# A nanobody against a Streptomyces peptidoglycan binding-like domain

A leucine near the end of a helix, with a tryptophan beside it, is the landmark of this site on the peptidoglycan binding-like domain-containing protein of Streptomyces sp. NTH33. The binder is a 119-residue nanobody, numbered sequentially along its chain. The structures are computed, as is every verdict on whether binding rises, falls or holds.

Target: MPADPDGPGTLREGGTGPDVAELQQRLLRVPDVYRDGSTGGHYDSTLKAAVARFQLWYGISGDETGVYGDDTRRALESRTTLDDG

Starting nanobody: QVQLQESGGGLVQAGGSLRLSCAASGIIISGDAVAWYRQTPGKQRERIAIIMVGGRISYVDSVKGRFTISRDDAKNTMYLQMNSLIPEDTAVYYCNLIRVTWTELDEFWGRGTQVTVSS

Computed backbone of the complex, before any changes:
């Protein structure tokens, strides 16, 4: 299957772009899930592990482990509101 | 070698109970997430219960209130207590250990145990 378009903004290993970079930037704000991780916009095995770690530690069960889907995005964005200052 | 071995499956009448066990060897499960899946022929495996790294437990709606996942880290074993069984619960049940390192997501699977619920 080509990249899964399950919902707008689902990100997974192999993906690239500014949406992946934003994910990386947000994960750096969460304690101990993505320490010293790249923000270069490439969804590599390290980022996949970090997404899985976030999901398992914060109780997100609605997306595939290691895949940044709607449930994971919602949880991460609520914890890392960028425009909240 | 890492091995996960399920036990406790079998034939049970509707309304009955079973307790599945999954013993791990070659790996210490403490600190990892553990889960149970089930699969009917021709369908994808469905994760039905999980204990996450922080201890949070989640179930799919179809088993909530009837099934209980637990773990005994001293015995390196996870469990699934299955109550009020219905024929729709008939499936092969798999245990799953989920280990996340810095650079890798590793999953380990048992071989599966058949649960058959007769009416």
């Amino acid at each position: 299957m080509p990249a899964d378009p399950d919902g707008p903004g689902t990100l997974r290993e192999g993906g690239t772009g500014p949406d992946v970079a934003e994910l990386q930037q947000r994960l750096l704000r969460v304690p101990d899930v993505y320490r010293d991780g790249s923000t270069g916009g490439h969804y590599d095995s390290t980022l996949k592990a970090a997404v899985a770690r976030f999901q398992l530690w914060y109780g997100i069960s609605g997306d595939e482990t290691g895949v940044y889907g709607d449930d994971t995005r919602r949880a991460l964005e609520s914890r890392t509101t960028l425009d909240d200052g | 070698q890492v091995q996960l071995q399920e036990s406790g499956g079998g034939l049970v009448q509707a309304g009955g109970s079973l307790r599945l066990s999954c013993a791990a060897s070659g790996i210490i499960i403490s600190g990892d997430a553990v889960a149970w899946y089930r699969q009917t022929p021709g369908k994808q495996r469905e994760r039905i219960a999980i204990i996450m790294v922080g201890g949070r437990i989640s179930y799919v709606d179809s088993v909530k209130g009837r099934f209980t996942i637990s773990r005994d880290d001293a015995k390196n074993t996870m469990y699934l207590q299955m109550n009020s069984l219905i024929p729709e619960d008939t499936a092969v049940y798999y245990c799953n250990l989920i280990r996340v390192t810095w650079t890798e997501l590793d999953e380990f699977w048992g071989r599966g145990t058949q649960v058959t619920v007769s009416s």

Nanobody Ala33 (CDR1), Met52 (CDR2) and Ile98 (CDR3) gather around that leucine, target Leu56, while CDR3 continues along the helix toward target Ser45. Each variant is built on and compared with the working design, the best so far. All substitutions are in the nanobody.

## W102E

W102E reduces predicted binding. Trp102 in CDR3 lies against target Val33, Tyr34, Arg35 and Arg53, whereas the glutamate variant cannot be placed reliably. Two arginines might seem to invite an acid, but the broad indole surface apparently matters more.

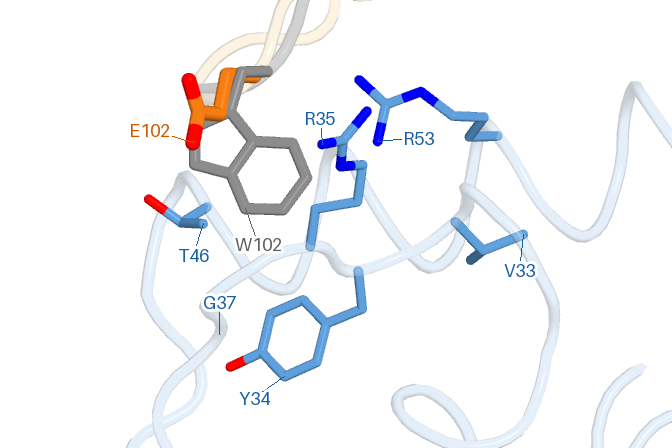
W102E near target Val33, Tyr34, Arg35 and Arg53, with the old side chain gray, the new orange and the target blue, as in all close-ups. Dashes in these pictures mark polar contacts in a single prediction; the discussion ignores those that don't recur across predictions.

## M52Y and W102E

The calculation disfavors M52Y with W102E. Met52 normally covers target Leu56 and Gly59. The tyrosine does not rescue the loss of Trp102, and with the pose uncertain, its own effect is unreadable.

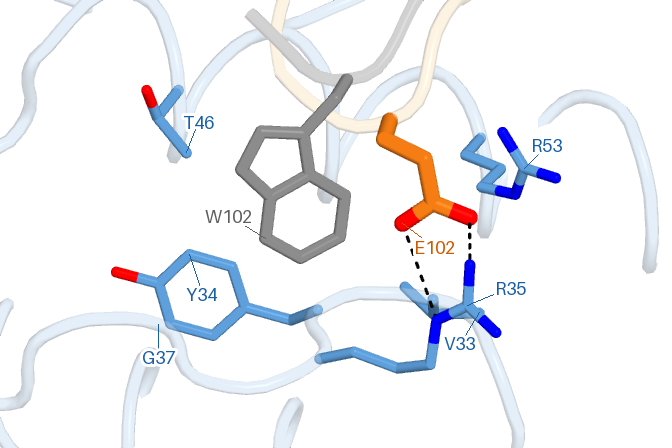
W102E beside target Val33, Tyr34, Arg35 and Arg53.

## V53S and R56L

V53S with R56L leaves predicted binding about unchanged. In CDR2, nanobody Val53 rests on target Trp57, and Arg56 grazes target Tyr58 and Gly59. Neither replacement holds a steady contact, so either these contacts are dispensable or the effects cancel. The starting nanobody remains the working design.

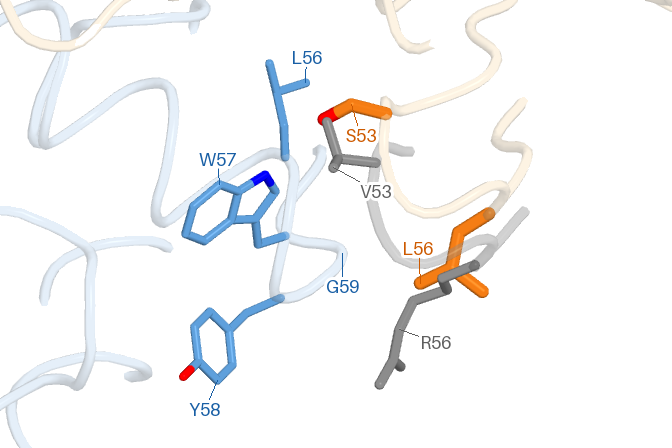
V53S and R56L near target Leu56, Trp57, Tyr58 and Gly59.

## T101P

T101P is predicted to destabilize the complex severely. The backbone of Thr101 hydrogen-bonds to target Arg53, and no dependable pose survives the change. Proline lacks an amide hydrogen and restricts the backbone, so it probably distorts CDR3.

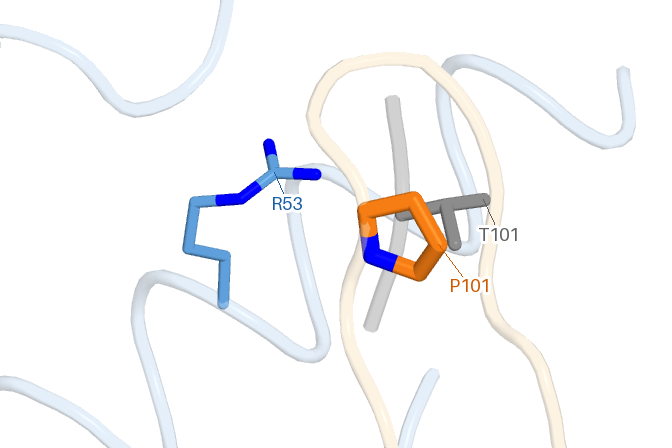
T101P beside target Arg53.

## R56K and T101F

Predicted binding falls sharply with R56K and T101F, and the pose becomes uncertain. Lysine keeps the charge at a marginal contact, so the likelier culprit is phenylalanine, whose bulk could disturb the backbone bond to target Arg53.

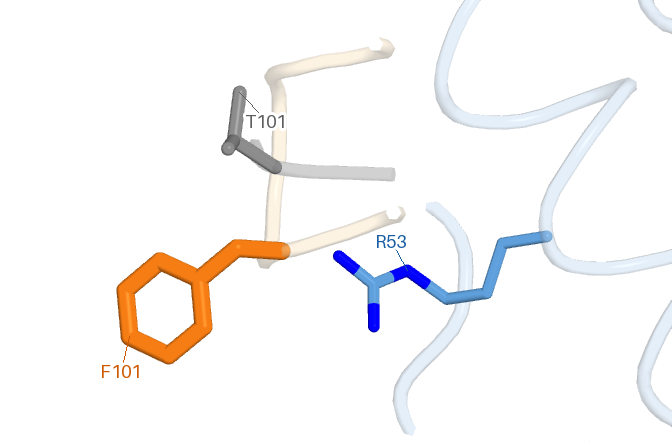
T101F beside target Arg53.

## I50L and I98V

I50L with I98V is disfavored by the calculation. Ile50 in CDR2 brushes target Leu56 and Ile98 packs against it. Reshaping one and shortening the other may loosen that hydrophobic cover, though the model is too uncertain to show it.

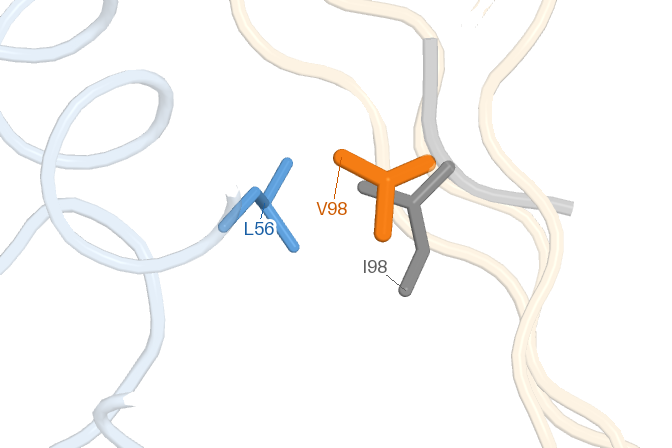
I98V next to target Leu56.

## L105Q

L105Q greatly reduces predicted binding. Leu105 in CDR3 sits on target Ala52 and Thr65, and the glutamine variant finds no settled position. A polar amide presumably suits these methyl-bearing residues poorly.

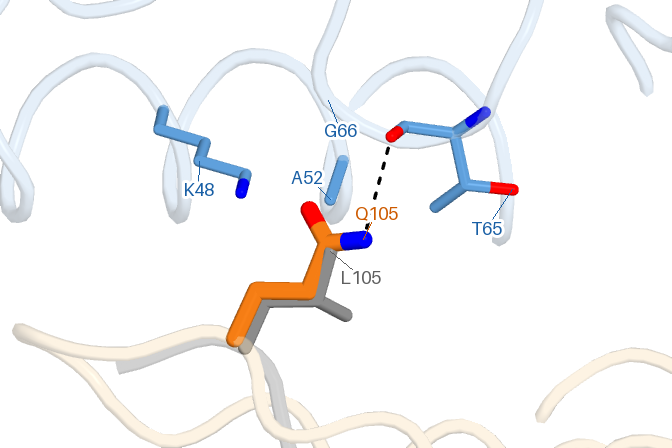
L105Q among target Lys48, Ala52, Thr65 and Gly66.

## L105E

The calculation also strongly disfavors L105E, again without a trustworthy pose. Target Lys48 is nearby, but any attraction seems insufficient to pay for stripping water from a carboxylate where leucine packed.

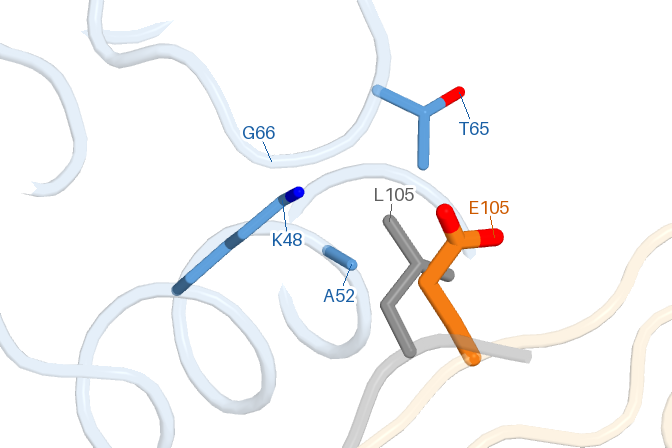
L105E among target Lys48, Ala52, Thr65 and Gly66.

## V53I and L105R

V53I with L105R is predicted to destabilize the complex greatly, leaving the docking unresolved. Isoleucine is a modest enlargement beside target Trp57. Arginine is more suspect, since it follows glutamine and glutamate in bringing polarity to the same patch.

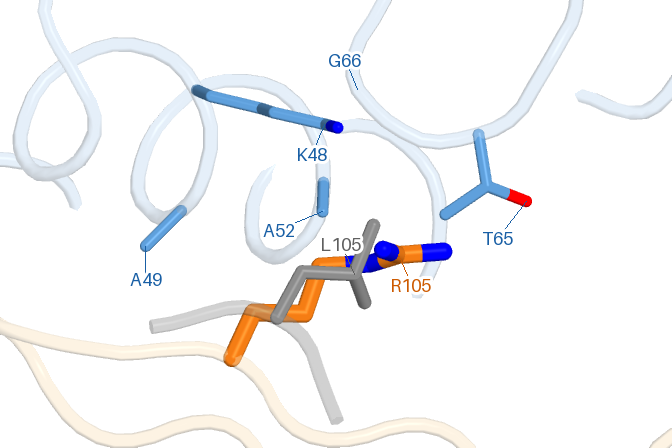
L105R near target Lys48, Ala49, Ala52, Thr65 and Gly66.

## A33V and W102E

Combining A33V with W102E reduces predicted binding heavily, more than W102E alone. Nanobody Ala33 touches target Leu56, and valine may crowd it, although there is no reliable pose to confirm this.

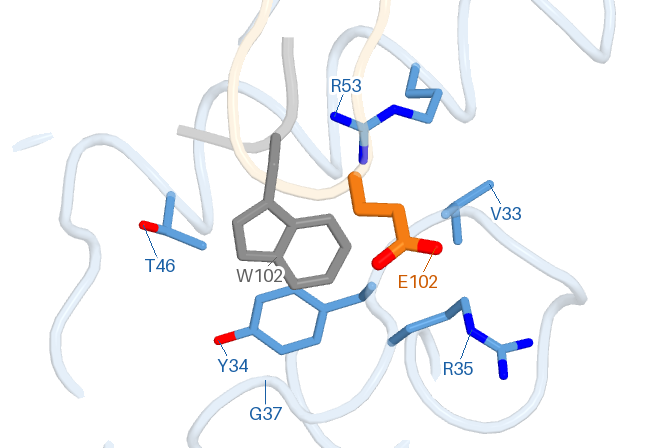
W102E with target Val33, Tyr34, Arg35 and Arg53.

## I50N and S58T

I50N with S58T is strongly disfavored by the calculation. Ile50 only skims target Leu56 and nanobody Ser58 has no stable partner, so the old contacts explain little, and the new pose is uncertain. Asparagine may weaken the hydrophobic support beneath CDR2.

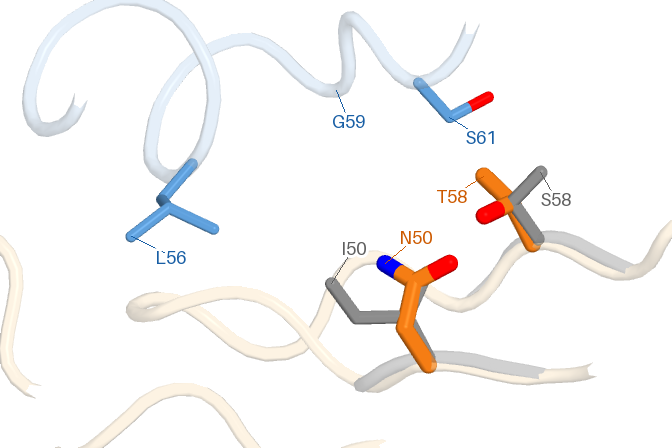
I50N and S58T laid onto the earlier design's pose, near target Leu56, Gly59 and Ser61.

## R56I

R56I greatly improves predicted binding and enters the working design. Where arginine grazed target Tyr58 and Gly59, isoleucine packs on Gly59, and nanobody Leu105 also gains contact with target Lys48. Glycine leaves its backbone exposed, which plausibly suits a compact nonpolar neighbor. Leucine brought no net gain alongside V53S, so β-branching may matter, or the serine may have masked a benefit.

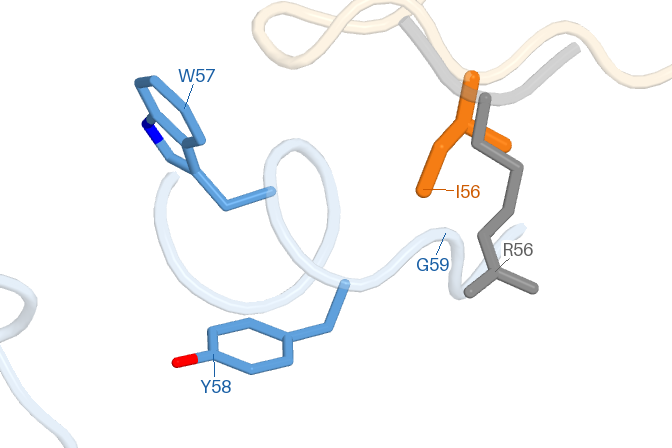
R56I against target Trp57, Tyr58 and Gly59.

## G54N and L105M

With G54N and L105M, predicted binding is essentially unchanged, and neither is kept. Gly54 in CDR2 scarcely reaches the target, whereas Asn54 hydrogen-bonds to the backbones of target Leu56 and Trp57 and packs on Trp57. Those bonds may merely replace bonds to water. Met105 retains leucine's contacts with target Lys48, Ala52 and Thr65, consistent with a nonpolar preference.

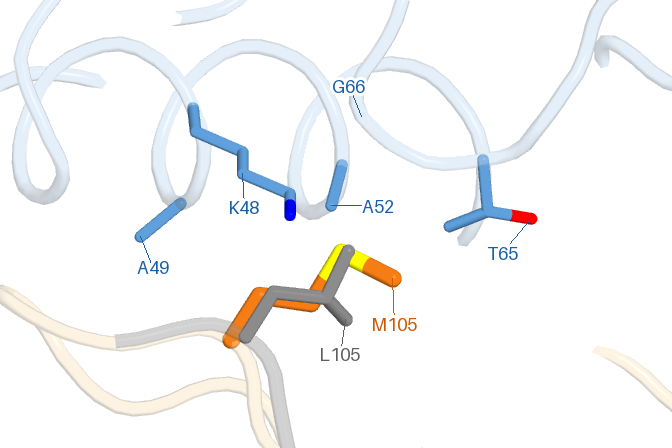
L105M among target Lys48, Ala49, Ala52, Thr65 and Gly66.

## W102L

Predicted binding drops steeply with W102L. Trp102 now spans target Asp32, Val33, Arg35 and Arg53, while leucine only brushes Thr46, Ala49 and Arg53. Nanobody Thr103 also loses its backbone bond to target Ser45. Hydrophobicity alone seems inadequate without the reach of the flat ring.

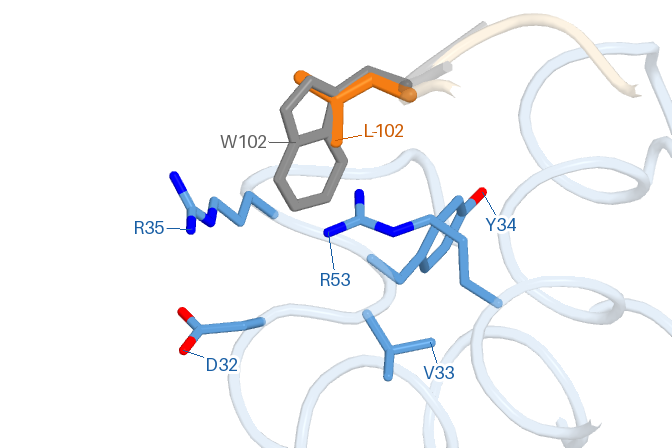
W102L near target Asp32, Val33, Tyr34, Arg35 and Arg53.

## W102L and E104S

W102L with E104S is disfavored by the calculation, though less than W102L alone. Leucine again makes only glancing contacts, and this time Thr101 loses its bond to target Arg53. Ser104, like glutamate, just skirts target Ser45 and Ala49, so the contacts do not explain the milder penalty.

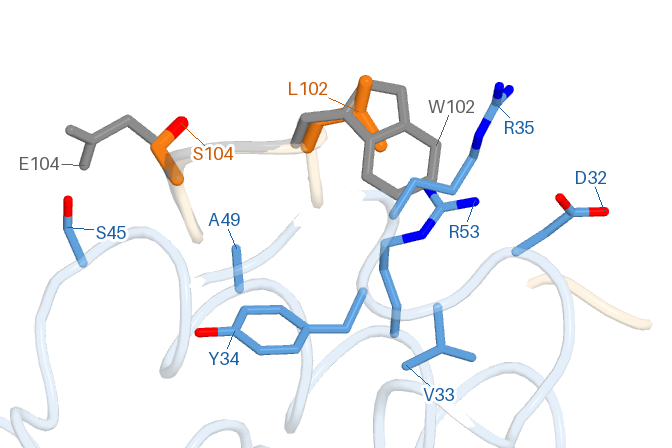
W102L and E104S near target Val33, Arg35, Ser45, Ala49 and Arg53.

## M52F and I98M

M52F with I98M is predicted to stabilize the complex, and both join the working design. Phe52 keeps methionine's contacts with target Leu56, Gly59 and Ser61 and adds Ile60. Met98 packs on target Leu56 and Thr65, which isoleucine was by now only grazing.

Fuller hydrophobic coverage apparently outweighs the losses: nanobody Ser58 gives up a hydrogen bond to target Ser61, Val100 leaves target Ala52, and Leu105 leaves target Lys48. Neither substitution can be credited separately.

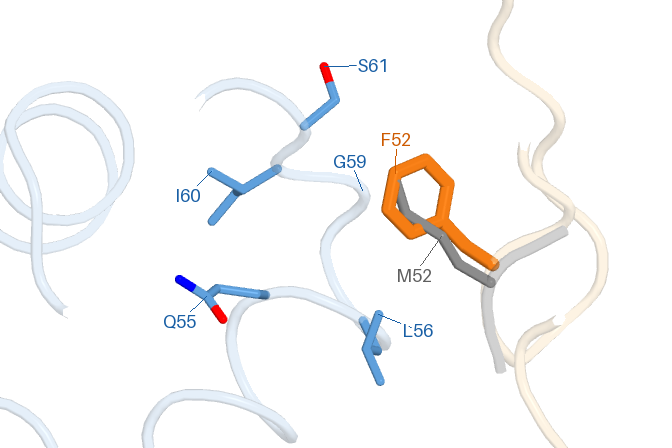
M52F against target Gln55, Leu56, Gly59, Ile60 and Ser61.

## V100Q and L105M

The calculation heavily disfavors V100Q with L105M and yields no convincing pose. Val100 had rested on target Ala49 and Arg53. Since Met105 was tolerated in an earlier pairing, the longer, polar glutamine against the helix is the probable cause.

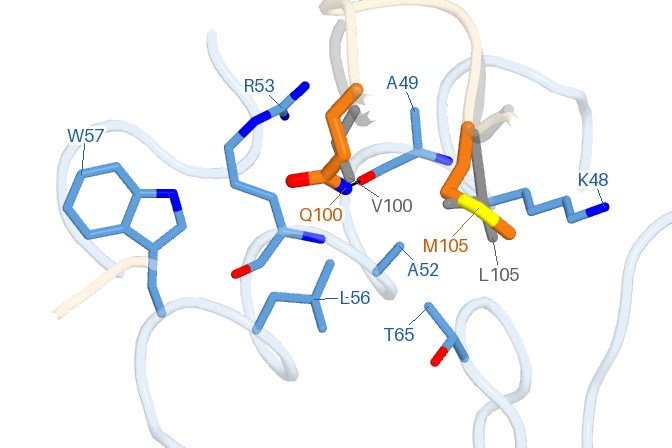
V100Q and L105M near target Lys48, Ala49, Ala52, Arg53 and Thr65.

## T101D and T103Q

T101D with T103Q reduces predicted binding. Both positions keep their backbone hydrogen bonds, to target Arg53 and Ser45 respectively, so the contacts leave the loss unexplained. The β-branched threonines may help shape the loop.

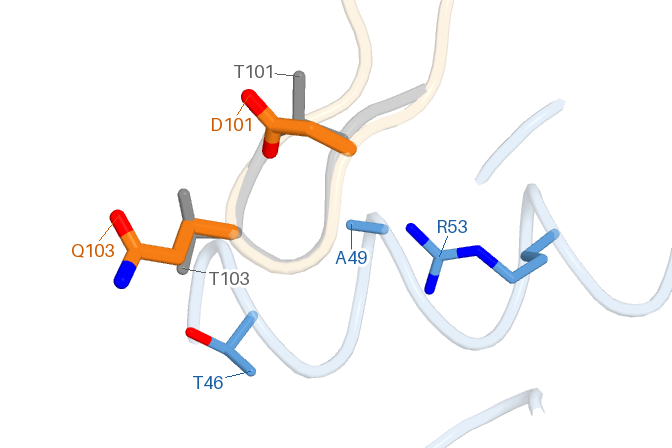
T101D and T103Q near target Thr46, Ala49 and Arg53.

## What this target wants

The best design carries M52F, R56I and I98M. It is strongly favored over the start by the calculation, and its interface is modelled with confidence.

Final nanobody: QVQLQESGGGLVQAGGSLRLSCAASGIIISGDAVAWYRQTPGKQRERIAIIFVGGIISYVDSVKGRFTISRDDAKNTMYLQMNSLIPEDTAVYYCNLMRVTWTELDEFWGRGTQVTVSS

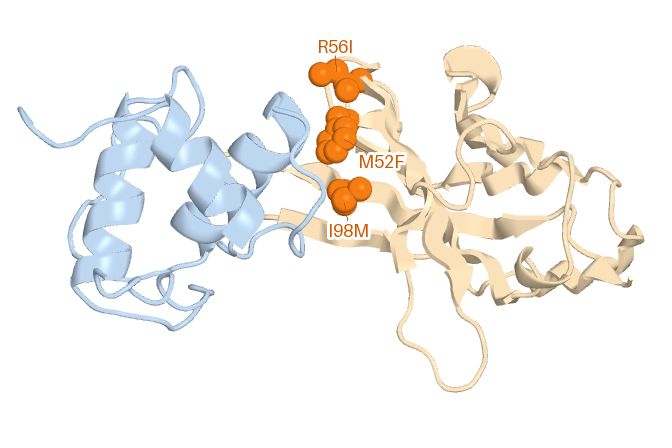
The final complex, target pale blue and nanobody pale orange, with side chains that differ from the start as orange spheres.

The predictions favor a nonpolar collar around target Leu56, formed by nanobody Ala33, Phe52, Val53 and Met98, with isoleucine at nanobody position 56. Framework Arg47, never varied, adds hydrogen bonds to target Ser61 and Thr65.

In CDR3, they favor tryptophan at 102, reaching target Arg35 and Arg53, and aliphatic side chains against the helix: valine at 100 and leucine, or possibly methionine, at 105. Threonines are preferred at 101 and 103, where the backbone bonds to target Arg53 and Ser45.

The calculations argue against polar or charged residues at 105 and probably at 50 and 100, proline and probably bulky rings at 101, and trading Trp102 for an acid or a smaller hydrophobe. Predicted gains here accompany closer nonpolar packing, while nearby opposite charges and extra hydrogen bonds are no guarantee of improvement.